# Editing an antibody against a bacterial TusA family protein

The target is a bacterial sulfurtransferase of the TusA family. No experiments were used: every structure and binding effect here is a computational prediction.

Target sequence: MNVELDCRGLLCPLPVIKLAKALPTVAIGETVTLLADDPAAAVDIPAWCRMRSQDLVEAAQKRYVVRRVS

Starting antibody Fv: VH: EVKLLESGPGLVQPSQTLSLTCTVSGFPLSNYYMSWVRQPPGKGLEWIAAIFLGGLTRYNSALKSRLSINRDTSKSQVFLKMNSLQTEDTAIYFCTRFAVEGMFDYWGPGTMVTVSS VL: DIQMTQSPPSLSASLGDKVTITCQASQDIEDFLAWYQQKPGKAPRQLIRYANQLGLGTPSRFSGSGSGRDFSFSISNVASEDIASYYCLQSYSLYTFGAGTKLEIK

The two are predicted to dock like this:
Amino acid sequence: MNVELDCRGLLCPLPVIKLAKALPTVAIGETVTLLADDPAAAVDIPAWCRMRSQDLVEAAQKRYVVRRVS
Amino acid sequence: EVKLLESGPGLVQPSQTLSLTCTVSGFPLSNYYMSWVRQPPGKGLEWIAAIFLGGLTRYNSALKSRLSINRDTSKSQVFLKMNSLQTEDTAIYFCTRFAVEGMFDYWGPGTMVTVSS
Amino acid sequence: DIQMTQSPPSLSASLGDKVTITCQASQDIEDFLAWYQQKPGKAPRQLIRYANQLGLGTPSRFSGSGSGRDFSFSISNVASEDIASYYCLQSYSLYTFGAGTKLEIK
Repeated sequence: MNVELDCRGLLCPLPVIKLAKALPTVAIGETVTLLADDPAAAVDIPAWCRMRSQDLVEAAQKRYVVRRVS
Repeated sequence: EVKLLESGPGLVQPSQTLSLTCTVSGFPLSNYYMSWVRQPPGKGLEWIAAIFLGGLTRYNSALKSRLSINRDTSKSQVFLKMNSLQTEDTAIYFCTRFAVEGMFDYWGPGTMVTVSS
Repeated sequence: DIQMTQSPPSLSASLGDKVTITCQASQDIEDFLAWYQQKPGKAPRQLIRYANQLGLGTPSRFSGSGSGRDFSFSISNVASEDIASYYCLQSYSLYTFGAGTKLEIK
């Protein structure tokens, strides 16, 4: 199951929090897509994924796809 | 065990610059949003500054022109500077961390700063 | 900026009472609200996060409810150790504390 979160217009840490809340709701191997335009998200979302050992499979302008691995 | 400990000068004079240090242990600084929160005697809590996971900074809009937050992740330290001190800046200054899953979950004991002639 | 209106500013209760404190946000903040207890001379302690989730070690007589703009915090069976000030915190857009509520026990 793929979940999409529209966090455009929101400031960090809120997009990271919404990602963290959504990721456990999908099965391992499934993805959450996050739209975020706060400049902080470009650093914070990859950082959060590394720290939680989750797979950031796409990180393009304003769009992040995270695969749950645990 | 998570610990946060603030240190600062105690007494400062108006117009001087405040420098505070928060030393942490039990977690890597780069994993958490770090903040300073102050509390004037007998008054409520006021958030003043944060440093984000990647080092980007945010400030309380009323104080932004006088504040600077920085960190040294290798030394596990967060720093706050506040310029042009006034007596109204007299407060206990707390360091706290914001966990994505737990919000502000750990706080230091605070350090009292008195701004007086 | 998001304003948080917390009421009442103070209250007095007897042991065993139920008390309720409210916070109202100036805009929809979903469930991004926490409640903190602060005893005199101490740092704040988190009791509730995400509007209604008990923090680890928070006694079950504490509870939170609400979403959007209107939030409540309750203490059932008030005990002497509950003498403290209580603050809500929004974390939807940066951070704003409510003005606080001082609880006294008769």

Residues are numbered sequentially along each chain, not by an antibody scheme. The heavy chain sits against the target's helix around Asp44 and reaches Pro13, Val16 and Ile17 on another helix. The light chain covers that second helix from Leu14 to Lys21. This design is the first baseline.

## 1. Heavy N31F + G54R

Asn31 rests against target Met51, and the backbone of Gly54 hydrogen-bonds to target Asp44. What happens when both grow?

Prediction: This design is expected to be a weaker binder. Phe31 adds target Ala47 and Arg54 meets Val43, but the backbone bond disappears and heavy Phe52 leaves target Ala40. The extra bulk may unsettle that loop.

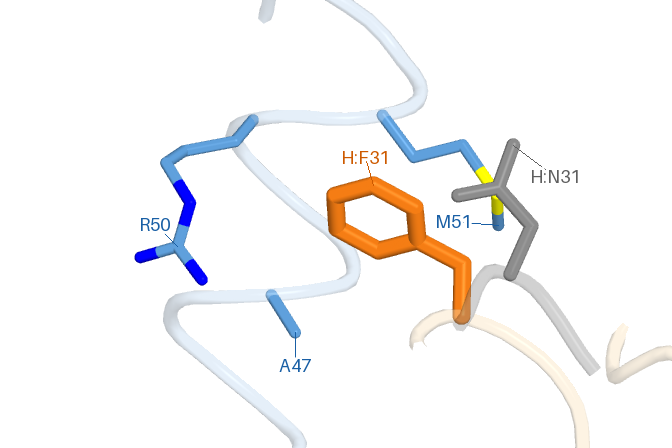
Heavy N31F near target Ala47, Arg50 and Met51, with the old side chain gray, the new one orange and target residues blue. These views use one predicted model apiece and draw its polar contacts as dashes; the text goes by what most predictions agree on, which may be fewer bonds.

## 2. Heavy N31D

How does a negative charge fare where Asn31 touches target Met51?

Prediction: Predicted binding is essentially unchanged. Asp31 keeps the contact, probably because it has nearly the same shape. The edit is not kept.

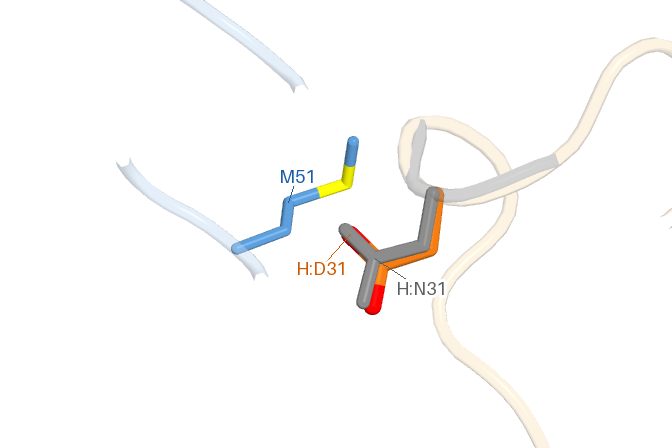
Heavy N31D beside target Met51.

## 3. Heavy E101K + light F32W

Glu101 forms a salt bridge with target Arg52, while Phe32 lies across target Leu14, Ile17 and Lys18. What follows from a reversed charge and a larger ring?

Prediction: Predicted binding is greatly reduced, and no reliable bound arrangement emerges. Lysine could repel Arg52, or tryptophan could crowd the helix.

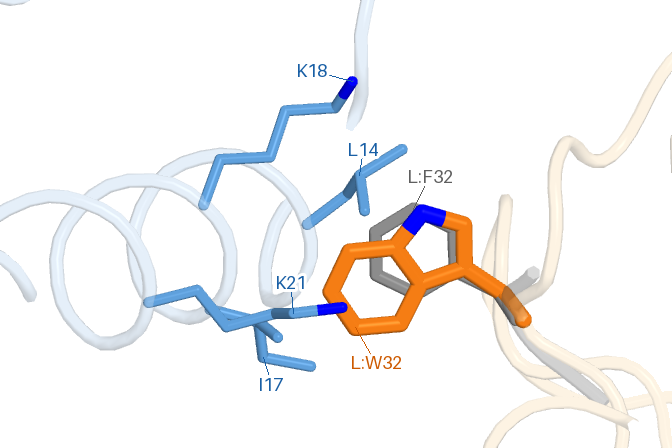
Light F32W with target Leu14, Ile17, Lys18 and Lys21.

## 4. Heavy L53Y + light E30F

Leu53 leans on target Asp44, and Glu30 pairs with target Lys18. How do aromatic rings suit these spots?

Prediction: The pair is predicted to be harmful. Tyr53 extends to target Ala47 and Met51, but Phe30 finds no stable partner. Losing the salt bridge may outweigh the added packing.

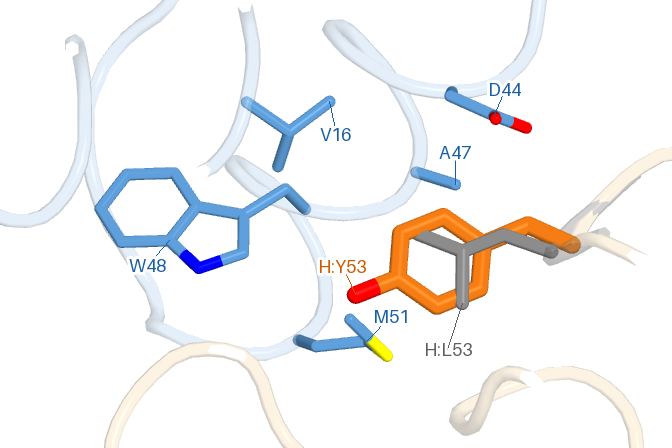
Heavy L53Y among target Val16, Asp44, Ala47, Trp48 and Met51.

## 5. Heavy R58Y + light E30W

Arg58 pairs with target Asp38, as Glu30 does with target Lys18. What if rings replace both charges?

Prediction: A much weaker binder is expected, and its placement on the target is uncertain. Neither ring can form a salt bridge, so two anchors are probably lost together.

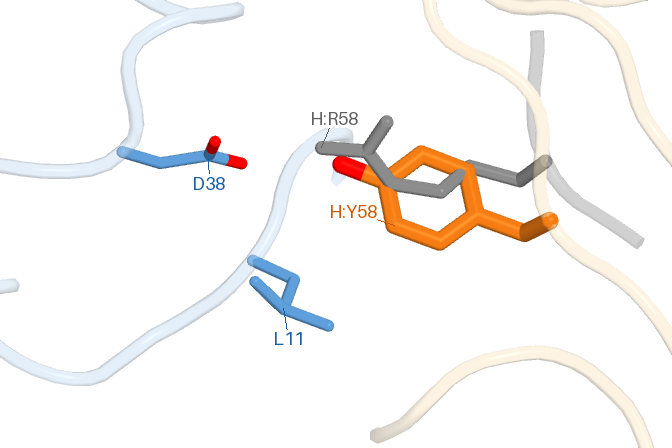
Heavy R58Y near target Leu11 and Asp38.

## 6. Heavy V100I

Val100 nestles against target Val16 and Ile17. What does one more carbon do?

Prediction: Predicted binding is improved. Ile100 touches the same two residues and likely fills this hydrophobic patch more fully while keeping valine's branched shape. This design becomes the baseline.

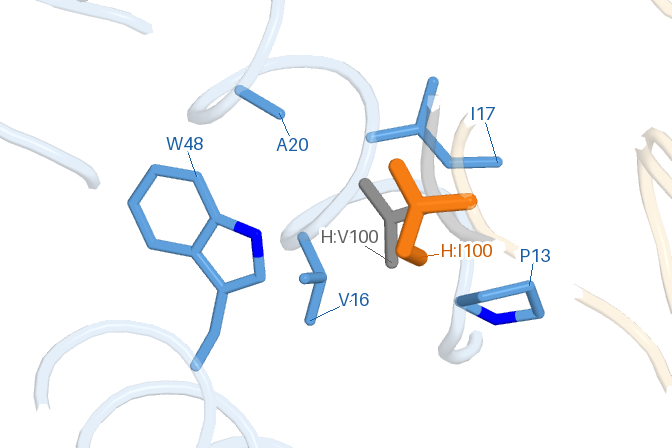
Heavy V100I with target Pro13, Val16, Ile17, Ala20 and Trp48.

## 7. Heavy L53K + I100W

Leu53 adjoins target Asp44, and Ile100 covers target Val16 and Ile17. How do a positive charge and a broad ring compare?

Prediction: These edits are predicted to be harmful. Lys53 touches Asp44 without forming a salt bridge. Trp100 gains target Pro13, Trp48 and Met51 but leaves Ile17, as does heavy Phe98. Heavy Asn31 and Gly54 also lose contacts, suggesting that the ring displaces its neighbours.

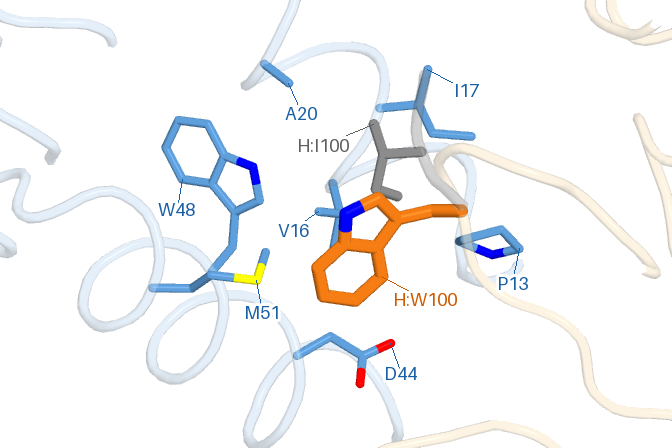
Heavy I100W amid target Pro13, Val16, Ile17, Ala20, Asp44, Trp48 and Met51.

## 8. Heavy L53I + R58L

Leu53 contacts target Asp44, and Arg58 bridges to target Asp38. What comes of branched hydrophobic side chains at both?

Prediction: Predicted binding is sharply reduced. Ile53 shifts to target Ala47, Leu58 only grazes target Cys12, and heavy Tyr33 stops packing against Asp44. The missing salt bridge is a plausible cause, though neither edit is tested alone.

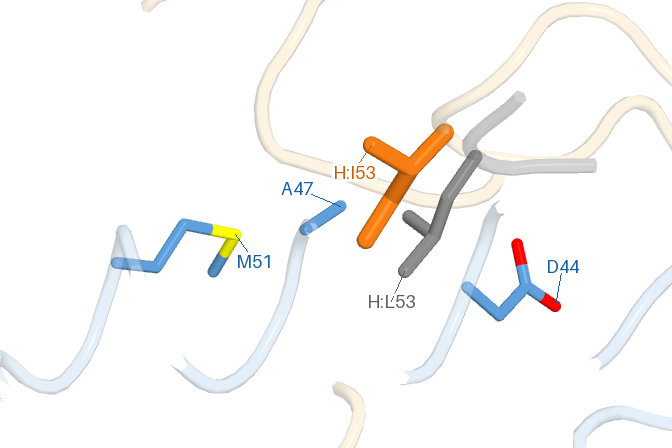
Heavy L53I beside target Asp44, Ala47 and Met51.

## 9. Heavy Y33R + I100P

Tyr33 lies against target Pro13 and Asp44 and hydrogen-bonds to the latter. Ile100 meets target Val16 and Ile17. How do arginine and proline serve here?

Prediction: The result is expected to be a weaker binder. Arg33 forms a salt bridge with Asp44, but Pro100 moves to target Met51 and Arg52, and heavy Phe98 loses Pro13 and Ile17. One new charge pair apparently cannot replace that hydrophobic packing.

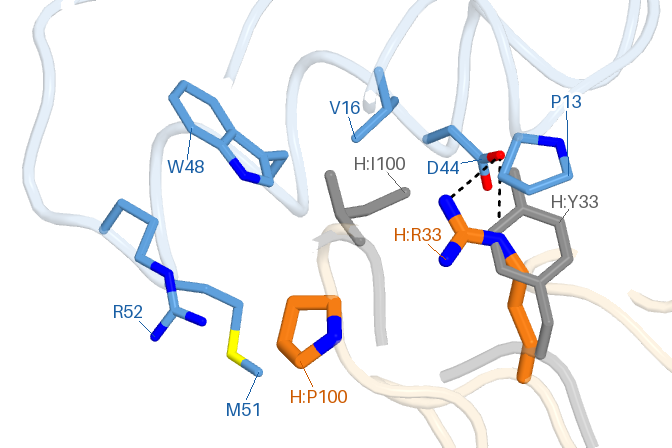
Heavy I100P + Y33R, with the old binder laid onto the new pose, near target Pro13, Val16, Asp44, Trp48, Met51 and Arg52.

## 10. Heavy Y33K + E101W

Tyr33 spans target Pro13 and Asp44, while Glu101 pairs with target Arg52. What if a charge replaces the ring, and a ring the charge?

Prediction: The combination is predicted to be very harmful, leaving no trustworthy model of the complex. Lysine lacks tyrosine's flat face and tryptophan lacks glutamate's charge, so either edit could be responsible.

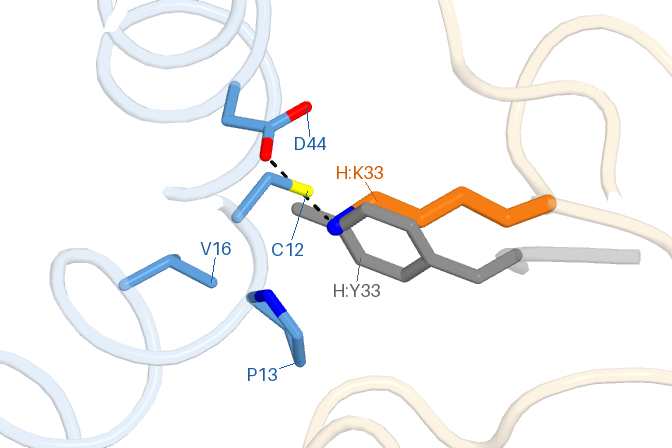
Heavy Y33K with target Cys12, Pro13, Val16 and Asp44.

## 11. Heavy N31D + light S93R

Asn31 touches target Met51, and Ser93 just brushes target Leu11. What does adding a charge to each chain do?

Prediction: This design is expected to be a stronger binder and becomes the baseline. Asp31 stays on Met51, while Arg93 lies along Leu11 and hydrogen-bonds to the backbone of target Gly9. Heavy Glu101 gains a hydrogen bond to target Trp48, although heavy Gly54 loses its bond and heavy Phe98 and Ile100 leave target Ile17. Since N31D alone made little difference earlier, arginine's longer reach is the likelier source of the gain.

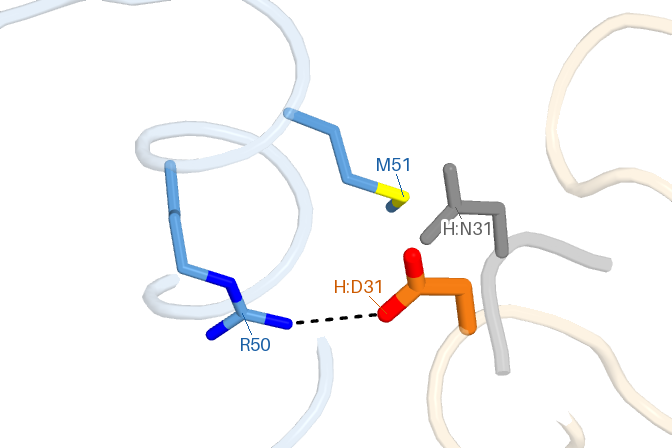
Heavy N31D near target Arg50 and Met51.

## 12. Heavy L56N

Leu56 now covers target Pro39 and Ala40. How does a polar side chain of similar size fare?

Prediction: Predicted binding is reduced. Asn56 keeps only Ala40, and light Arg93 loses its bond to target Gly9. An amide is probably a poor match for this nonpolar surface.

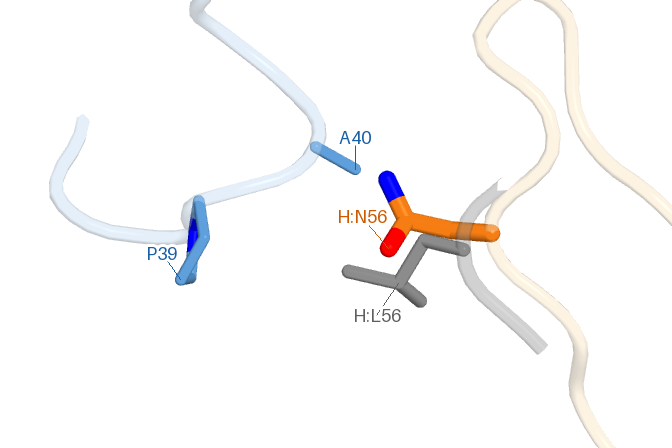
Heavy L56N beside target Pro39 and Ala40.

## 13. Heavy R58S + light E30D

Arg58 and Glu30 hold target Asp38 and Lys18, respectively, through salt bridges. What happens when both are shortened?

Prediction: A far weaker binder is expected. Asp30 still pairs with Lys18, whereas Ser58 makes no lasting contact. That points to the loss of Arg58, which all three designs lacking it share.

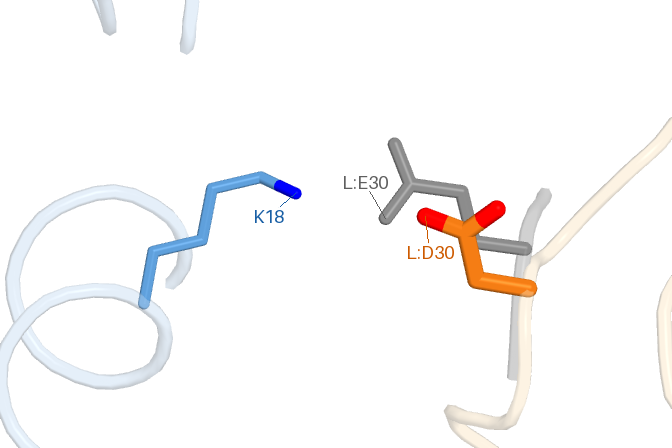
Light E30D with target Lys18.

## 14. Light Y50L

Tyr50 rests on target Ile17. What changes with leucine in its place?

Prediction: The edit is predicted to be harmless, with no clear gain, and is not kept. Leu50 only skims target Ile17 and Lys21. Light Phe32 gains target Lys18, while heavy Leu56 and light Arg93 each lose a contact. The tyrosine ring seems dispensable.

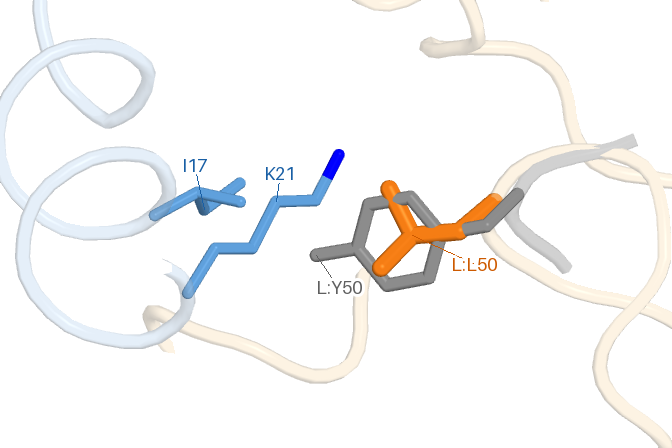
Light Y50L near target Ile17 and Lys21.

## 15. Heavy F52H + L56F

Phe52 touches target Cys12 and Ala40, and Leu56 touches target Pro39 and Ala40. How do a polar ring at 52 and a nonpolar ring at 56 work together?

Prediction: The pair is predicted to be helpful and is kept. His52 hydrogen-bonds to target Asp44, while Phe56 adds target Val43 to its patch. Heavy Leu53 gains target Ala47 and Trp48, and heavy Phe98 regains Ile17, though light Asp31 loses its salt bridge to target Lys21. Each ring seems suited to its surroundings, but their contributions cannot be separated.

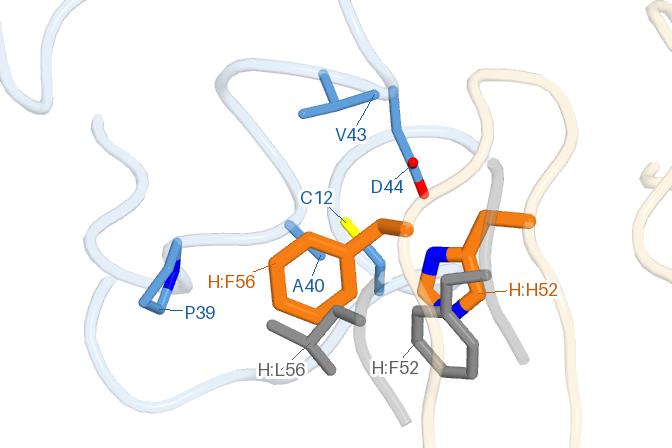
Heavy L56F + F52H with target Cys12, Pro39, Ala40, Val43 and Asp44.

## What this target wants from a binder

The best design carries heavy N31D + F52H + L56F + V100I and light S93R. It is expected to be a much stronger binder than the start, and its interface is modelled with confidence.

Final sequence: VH: EVKLLESGPGLVQPSQTLSLTCTVSGFPLSDYYMSWVRQPPGKGLEWIAAIHLGGFTRYNSALKSRLSINRDTSKSQVFLKMNSLQTEDTAIYFCTRFAIEGMFDYWGPGTMVTVSS VL: DIQMTQSPPSLSASLGDKVTITCQASQDIEDFLAWYQQKPGKAPRQLIRYANQLGLGTPSRFSGSGSGRDFSFSISNVASEDIASYYCLQSYRLYTFGAGTKLEIK

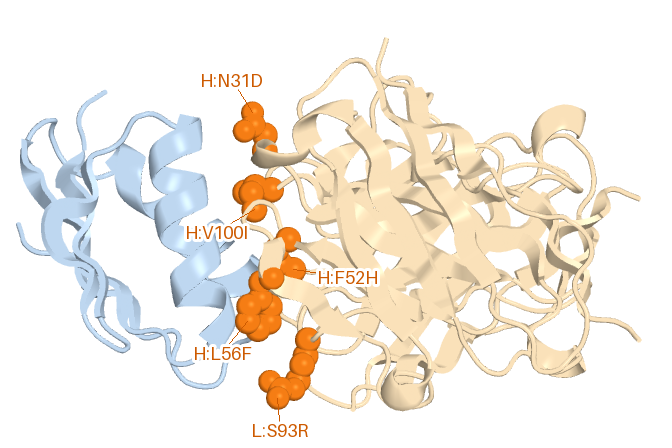
The final complex, with the target pale blue, the binder pale orange and side chains that differ from the start as orange spheres.

The predictions favor hydrophobic coverage of target Pro13, Leu14, Val16 and Ile17, supplied by heavy Phe98 and Ile100 and light Phe32 and Tyr92. Target Asp44 suits rings that donate hydrogen bonds, here heavy Tyr33 and His52, with Leu53 alongside. Heavy position 56 favors a nonpolar side chain over target Pro39 and Ala40, and light 93 suits an arginine that reaches the target's Gly9 backbone.

Around these contacts, the predictions favor complementary charges: above all heavy Arg58 for target Asp38, then an acid at light 30 for target Lys18. In the final model, heavy Asp31 also pairs with target Arg50.

The predictions argue against removing Arg58 or making heavy 56 an asparagine. From paired edits, they also caution against tryptophan or proline at heavy 100, replacing heavy Tyr33, Leu53 or Glu101, and trading salt bridges for aromatic bulk.